Substitutions in a nanobody against a DUF6922 domain-containing protein

Target: MNIPLSLKIERSLHLDEGLLMTLQVYYDIELEKKKEAQSYHPDLSIYRKILFWDTDFDKLDWNTNKRYIINRIFERGNEKEILETIRFYGRDTILSLLDLNNKYAVNLKSNIQKYLNYANKTQISNSNTITKKGIDTINV

Starting nanobody, numbered sequentially along the chain: QVQLVESGGALVQPGGSLRLSCAASGFTDPPDYVRWYRQAPGKEREWVAGMLVENRLKSYEDSVKGRFTISRDDARNTVYLQMNSLKPEDTAVYYCNVESSGDYWGQGTQVTVSS

Computed backbone of the complex, before any changes:
Amino acid sequence: MNIPLSLKIERSLHLDEGLLMTLQVYYDIELEKKKEAQSYHPDLSIYRKILFWDTDFDKLDWNTNKRYIINRIFERGNEKEILETIRFYGRDTILSLLDLNNKYAVNLKSNIQKYLNYANKTQISNSNTITKKGIDTINV
Amino acid sequence: QVQLVESGGALVQPGGSLRLSCAASGFTDPPDYVRWYRQAPGKEREWVAGMLVENRLKSYEDSVKGRFTISRDDARNTVYLQMNSLKPEDTAVYYCNVESSGDYWGQGTQVTVSS
């Protein structure tokens, strides 16, 4: 749709000037978001589709649905699935989205301890810490 | 306190329609995923339908595809299951399930499809 055509239609239908072009812009933005969402995902070959038996795996949006995905994988995923999820989202994002108060979870707490608390200890050990000792170490 | 209350279960003839409702209250976080399960006598509970709330991605068990529709009224915080072309095999107790900052279940509502 172009501006001359949209003005003809708006005038013929007594619509506000610019309405159709504004709708076109919003439509094109949504198409771009969908295209970005289709390319934003981890290595999908690592994940068993049965892990998401109650969802259409091929239609999952790994950005929009990341809270559901993260909690499902940490409750029911295997080691490869959990590690790829940590690589893809990052530790901080996962910790912010995990349902730590889910009283019905069976494996969630142990998987958090095993894969995130170990990573926390490793990251704290390897992280650039600004202390008196850390300052001397960082002079490179 | 979180509560889920199902309603709308009834006795209906084969080929009939029914709409189940699940009223949710007491949630502090928006739901992530809303689901319907069912359990027939002597069988394990089985998943029927689900919807990821943020992008409204709906999914259905193969035997109900095209006959059942899950939906949600955000303003009333109510989940629905529209059931069309009902079969005797659909006879079960239907359970609402909400995944949010926890995993919550209703008490169930009985659906009976019989001539």

Every structure and effect described here is computed, not measured.

1. Problem: The reference, meaning the best design so far, begins as the starting nanobody. Its Asp32 (CDR1) forms a salt bridge with target Arg67, and its Leu52 (CDR2) rests against target Asn65 and Tyr68. Do D32G and L52T make a better or worse predicted binder? Solution: Far worse, with no reliable binding pose. Losing the charge pair, the leucine's bulk, or both could be responsible.

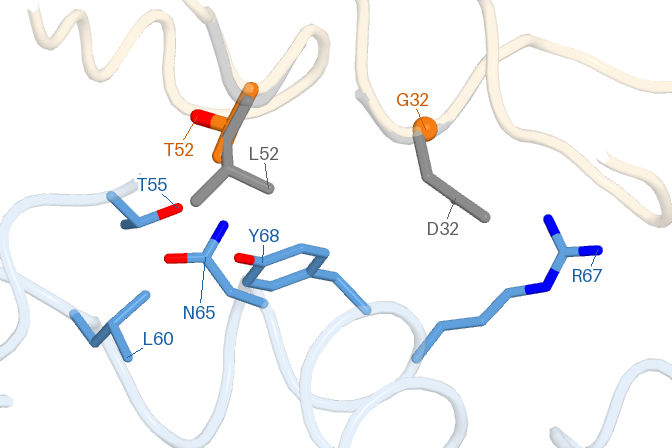
D32G and L52T near target Asn65, Arg67 and Tyr68, with old side chains gray, new ones orange and target residues blue. Throughout, dashed lines are the polar contacts of just the one model drawn; only those that persist from model to model count as bonds in the text.

2. Problem: Binder Tyr33 (CDR1) lies against target Asp54 and Tyr68, hydrogen bonding to Thr55 and the Asp54 backbone. Does Y33F help or hurt predicted binding? Solution: It hurts. Phenylalanine keeps the packing but loses both hydrogen bonds, which probably matter in this reference.

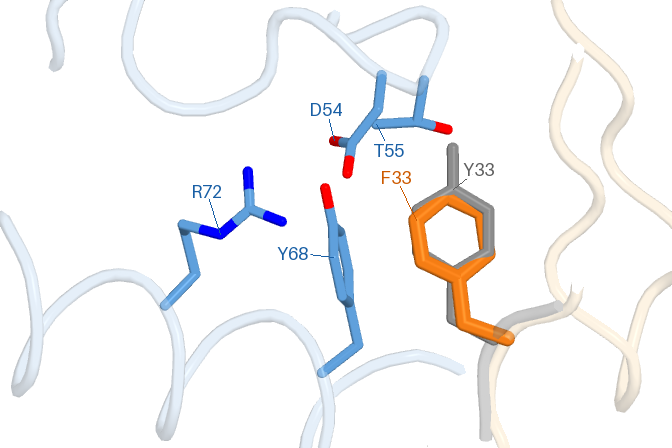
Y33F with target Asp54, Thr55 and Tyr68.

3. Problem: Binder Leu57 (CDR2) contacts target Lys59 and Leu60, while Ser101 (CDR3) grazes target Arg67 and Asp99. Would L57S with S101G raise or lower predicted binding? Solution: Lower it sharply, leaving the placement uncertain. Serine may be too small and polar to cover target Leu60, though the glycine could also contribute.

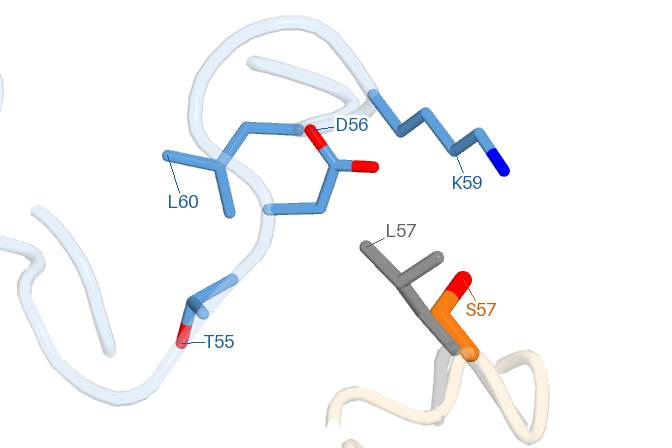
L57S with target Lys59 and Leu60.

4. Problem: Binder Asn55 (CDR2) touches target Thr64 and hydrogen bonds to Asn65. Is the predicted binder better or worse when N55D joins Y33F, at the ring beside target Asp54 and Tyr68? Solution: Much worse, with no dependable pose. Y33F alone retains a pose, which casts suspicion on N55D.

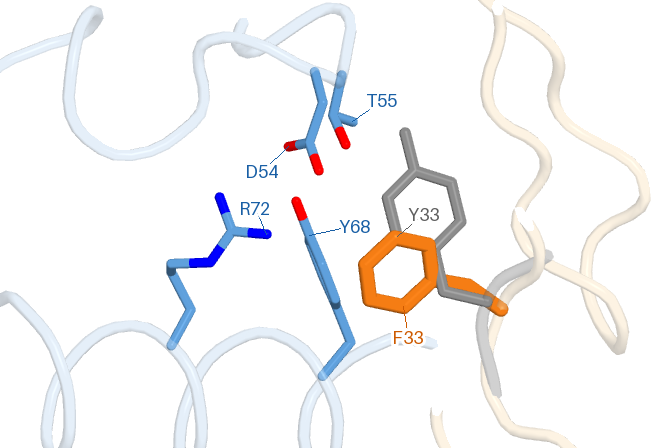
Y33F with target Asp54, Thr55 and Tyr68.

5. Problem: Does N55D alone, replacing the amide that bonds to target Asn65, help or hurt predicted binding? Solution: It hurts badly, enough by itself to unsettle the pose. Aspartate has a similar shape but cannot donate a hydrogen bond, and its charge may be unwelcome near target Asp61.

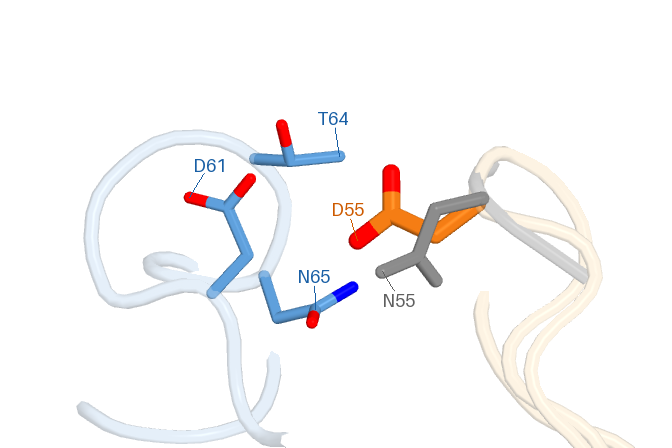
N55D with target Asp61, Thr64 and Asn65.

6. Problem: Binder Arg35 (CDR1) forms a salt bridge with target Asp54, despite sitting near positive Arg72. Would R35L, together with S101R at the light contact with target Arg67 and Asp99, raise or lower predicted binding? Solution: Lower it greatly, with no convincing complex. Leucine cannot form the salt bridge, a plausible cause that this pair does not isolate.

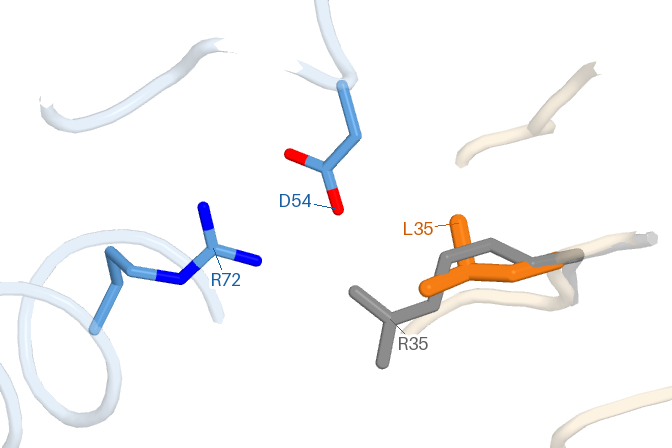
R35L with target Asp54 and Arg72.

7. Problem: R35Y alone replaces the charged partner of target Asp54 with an aromatic ring. Is the predicted binder better or worse? Solution: Far worse, and its position is unresolved. The salt bridge seems to be worth more than any relief from repulsion by target Arg72.

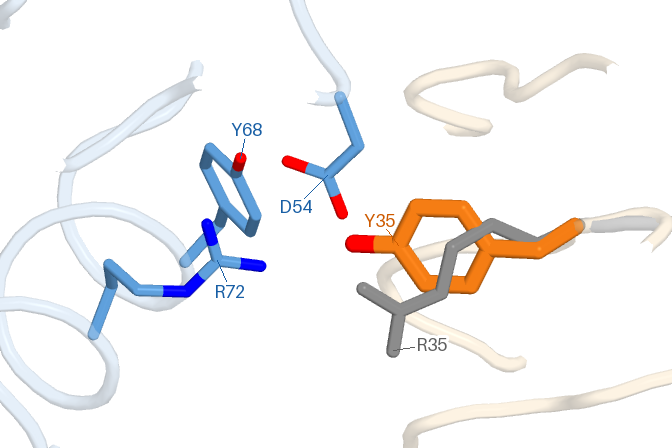
R35Y with target Asp54, Tyr68 and Arg72.

8. Problem: Binder Asn55 bonds to target Asn65, and Ser101 brushes target Arg67 and Asp99. Do N55L and S101N help or hurt predicted binding? Solution: They hurt severely, leaving no trustworthy pose. Leucine lacks the amide, consistent with the loss seen for aspartate, but S101N may share the blame.

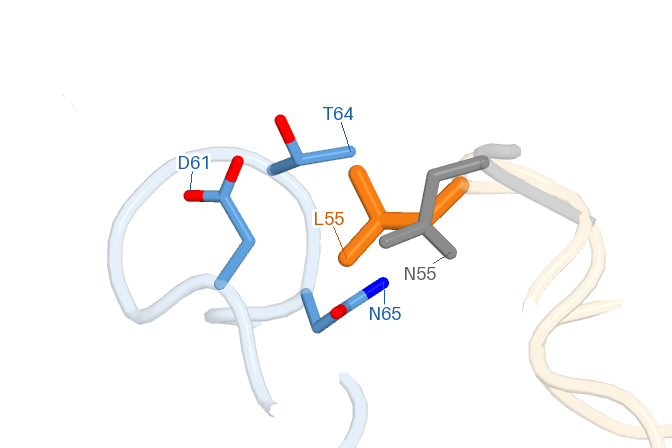
N55L with target Thr64 and Asn65.

9. Problem: Binder Asp32 both contacts and pairs charges with target Arg67. Would D32Y raise or lower predicted binding? Solution: Raise it greatly, and this variant becomes the reference. Tyr32 lies against target Arg67 and Tyr68 and hydrogen bonds to Asp99. That broader contact apparently outweighs losing the salt bridge and the bond from binder Tyr33 to target Thr55.

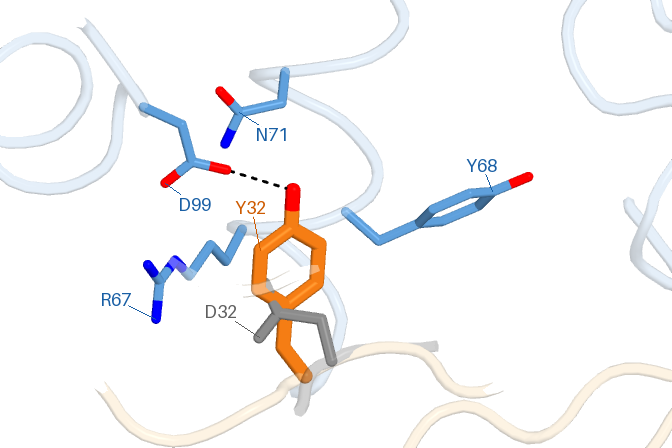
D32Y with target Arg67, Tyr68 and Asp99.

10. Problem: Binder Tyr33 still touches target Asp54 and Tyr68 and bonds to the Asp54 backbone, while Ser101 skims target Arg67, Asp99, Asn101 and Asn102. Do Y33F and S101R give a better or worse predicted binder? Solution: Better, and both enter the reference alongside D32Y. Phe33 keeps the packing without the hydrogen bond. Arg101 sits near target Arg67, and binder Glu99 now approaches target Asp99. These like-charge pairs do not explain the gain, and neither substitution can be credited alone.

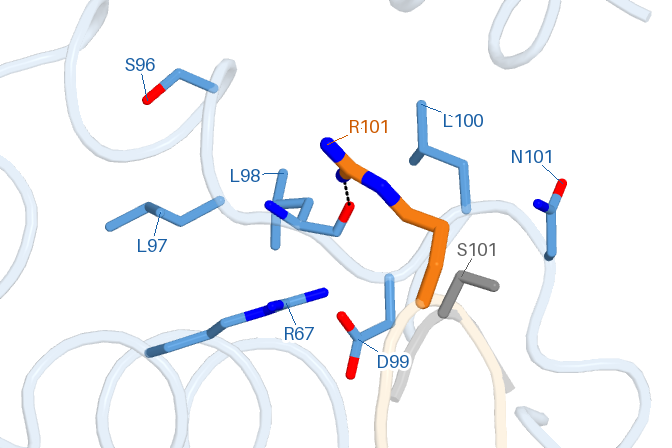
S101R with target Arg67, Asp99 and Asn101.

11. Problem: Binder Ser59 (CDR2) touches target Thr55 and hydrogen bonds to the backbone of Asp54 and Thr55. Binder Gly102 (CDR3) only grazes target Asn101 and Asn102. Do S59G and G102I help or hurt predicted binding? Solution: They hurt greatly. Gly59 loses the bonds, and although Ile102 meets target Asn102, packing disappears between binder Tyr32 and target Asp99 and between binder Trp105 and target Tyr104. The missing hydroxyl, a CDR3 shifted by the bulkier residue, or both may be the cause.

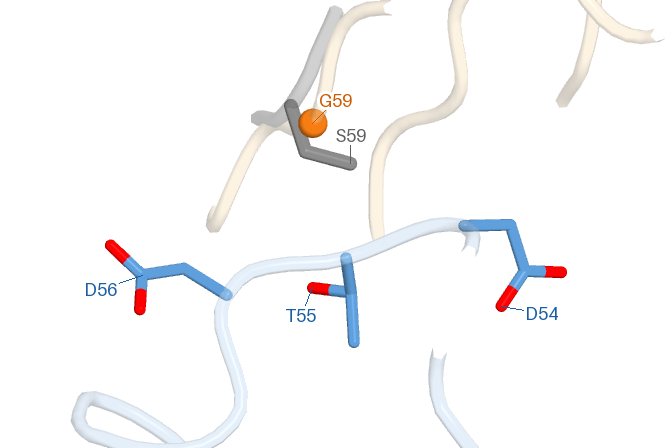
S59G with target Asp54, Thr55 and Asp56.

12. Problem: Would S59R, replacing the hydroxyl beside the backbone of target Asp54 and Thr55, raise or lower predicted binding? Solution: Lower it steeply, with no settled pose. Although this target loop is acidic, arginine is probably too long for the space serine fills.

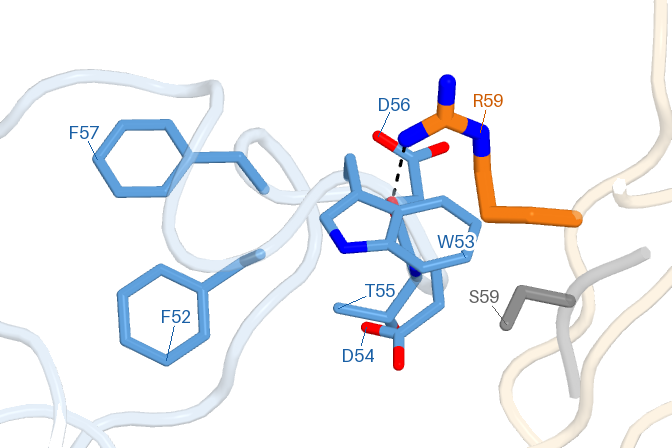
S59R with target Asp54, Thr55 and Asp56.

13. Problem: Binder Leu52 nestles against target Asn65 and Tyr68. Does L52S make a better or worse predicted binder? Solution: Much worse, and no reliable complex emerges. Together with the earlier threonine variant, this suggests that the position needs hydrophobic bulk.

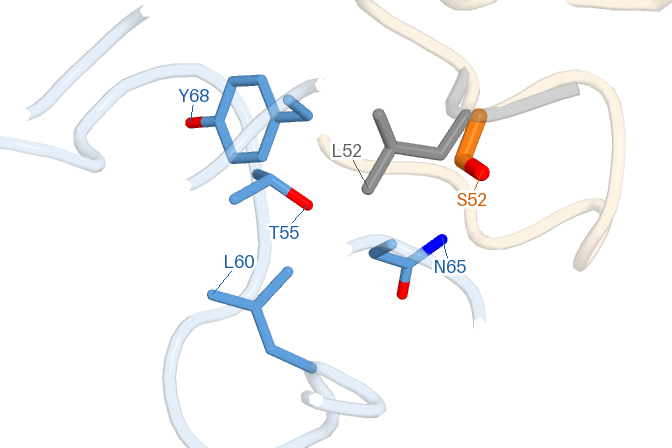
L52S with target Asn65 and Tyr68.

14. Problem: Binder Phe33 leans on target Asp54 and Tyr68. Does F33N help or hurt predicted binding? Solution: Neither; it stays comparable, and the reference keeps Phe33. Asn33 still touches target Tyr68 and adds a hydrogen bond to Asp54, perhaps offsetting the lost ring. Backbone hydrogen bonds also trade places: target Arg67 bonds to binder Pro30 instead of Ser100, and binder Ser59 bonds to target Asp56 instead of Asp54.

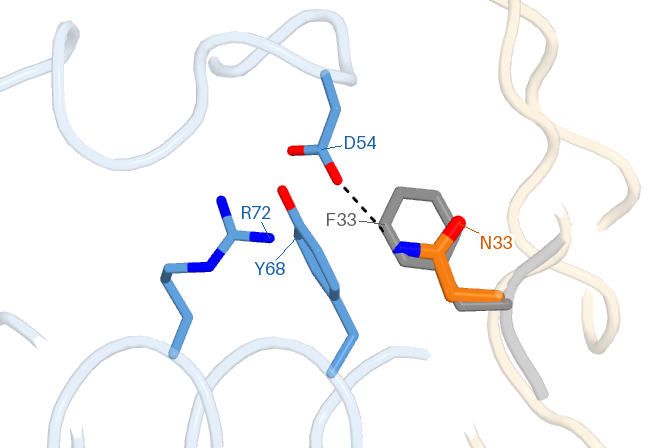
F33N with target Asp54 and Tyr68.

15. Problem: Binder Tyr32 contacts target Arg67, Tyr68 and Asp99, hydrogen bonding to the last, and binder Glu54 (CDR2) touches target Thr64. Would Y32F with E54T raise or lower predicted binding? Solution: Lower it markedly, leaving the pose in doubt. Phenylalanine cannot bond to target Asp99, and threonine may fall short of Thr64, so either could be responsible.

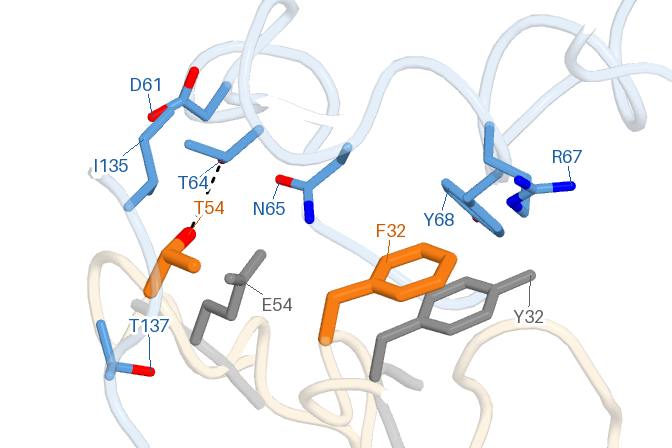
Y32F and E54T with target Thr64, Arg67 and Tyr68.

16. Problem: Binder Asn55 still meets target Thr64 and bonds to Asn65. Does N55H yield a better or worse predicted binder? Solution: Far worse, without a credible pose. Histidine can form hydrogen bonds, so the site probably depends on the size and geometry of the amide as well.

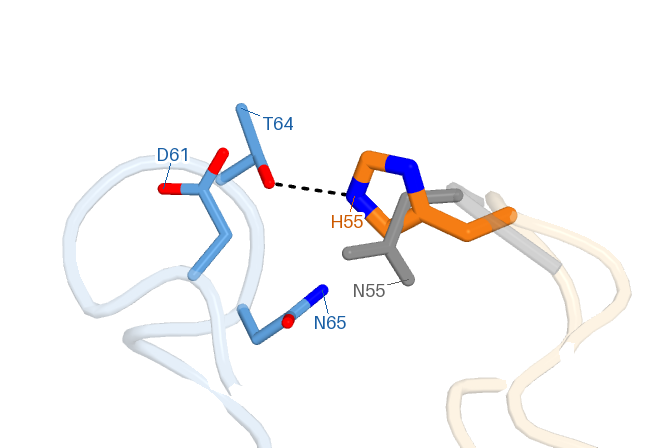
N55H with target Thr64 and Asn65.

17. Problem: Binder Arg101 sits close to the similarly charged target Arg67. Does R101K help or hurt predicted binding? Solution: It hurts greatly, and the placement becomes uncertain. Lysine keeps the charge, so arginine's flat guanidinium group may matter, but the contacts offer no clear explanation.

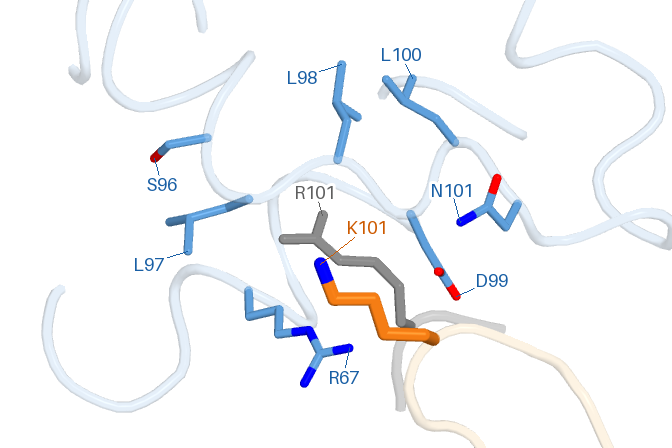
R101K with target Arg67, Asp99 and Asn101.

The best design overall is variant 10, carrying D32Y, Y33F and S101R. It is predicted to bind far better than the starting nanobody, with a confidently modelled interface.

Final sequence: QVQLVESGGALVQPGGSLRLSCAASGFTDPPYFVRWYRQAPGKEREWVAGMLVENRLKSYEDSVKGRFTISRDDARNTVYLQMNSLKPEDTAVYYCNVESRGDYWGQGTQVTVSS

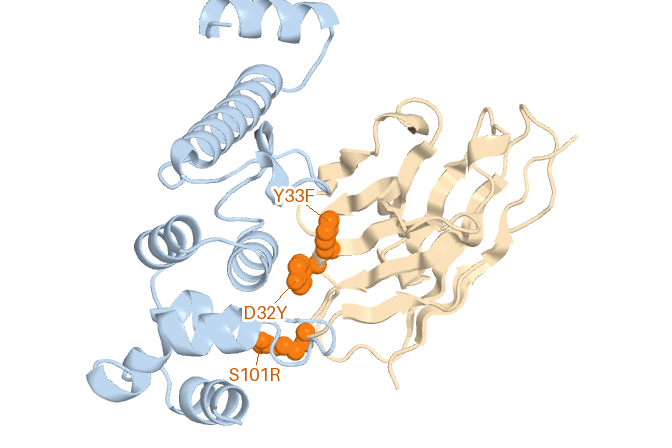
The final complex, with the target pale blue, the binder pale orange and side chains that differ from the start shown as orange spheres.

Against this target, the predictions favor tyrosine at binder position 32, spanning target Arg67 and Tyr68 and bonding to Asp99. They also favor Arg35 to pair with target Asp54, a bulky hydrophobic Leu52 against target Asn65 and Tyr68, the Asn55 amide for target Asn65, and a small hydroxyl at position 59 for the backbone of target Asp54 and Thr55. Binder Leu57, covering target Lys59 and Leu60, also looks worth keeping, though it is only changed as part of a pair. Binder Trp47, against target Trp53 and Asp54, and Asp103 and Trp105, against target Tyr104, extend the interface but remain untested.

Binder position 33 depends on its context: phenylalanine is worse than tyrosine in the starting design, yet with Tyr32 and Arg101 present, phenylalanine and asparagine fare alike. The predictions argue against removing the charge at binder position 35, putting small polar residues at 52, replacing Asn55, placing arginine at 59, or exchanging Arg101 for lysine.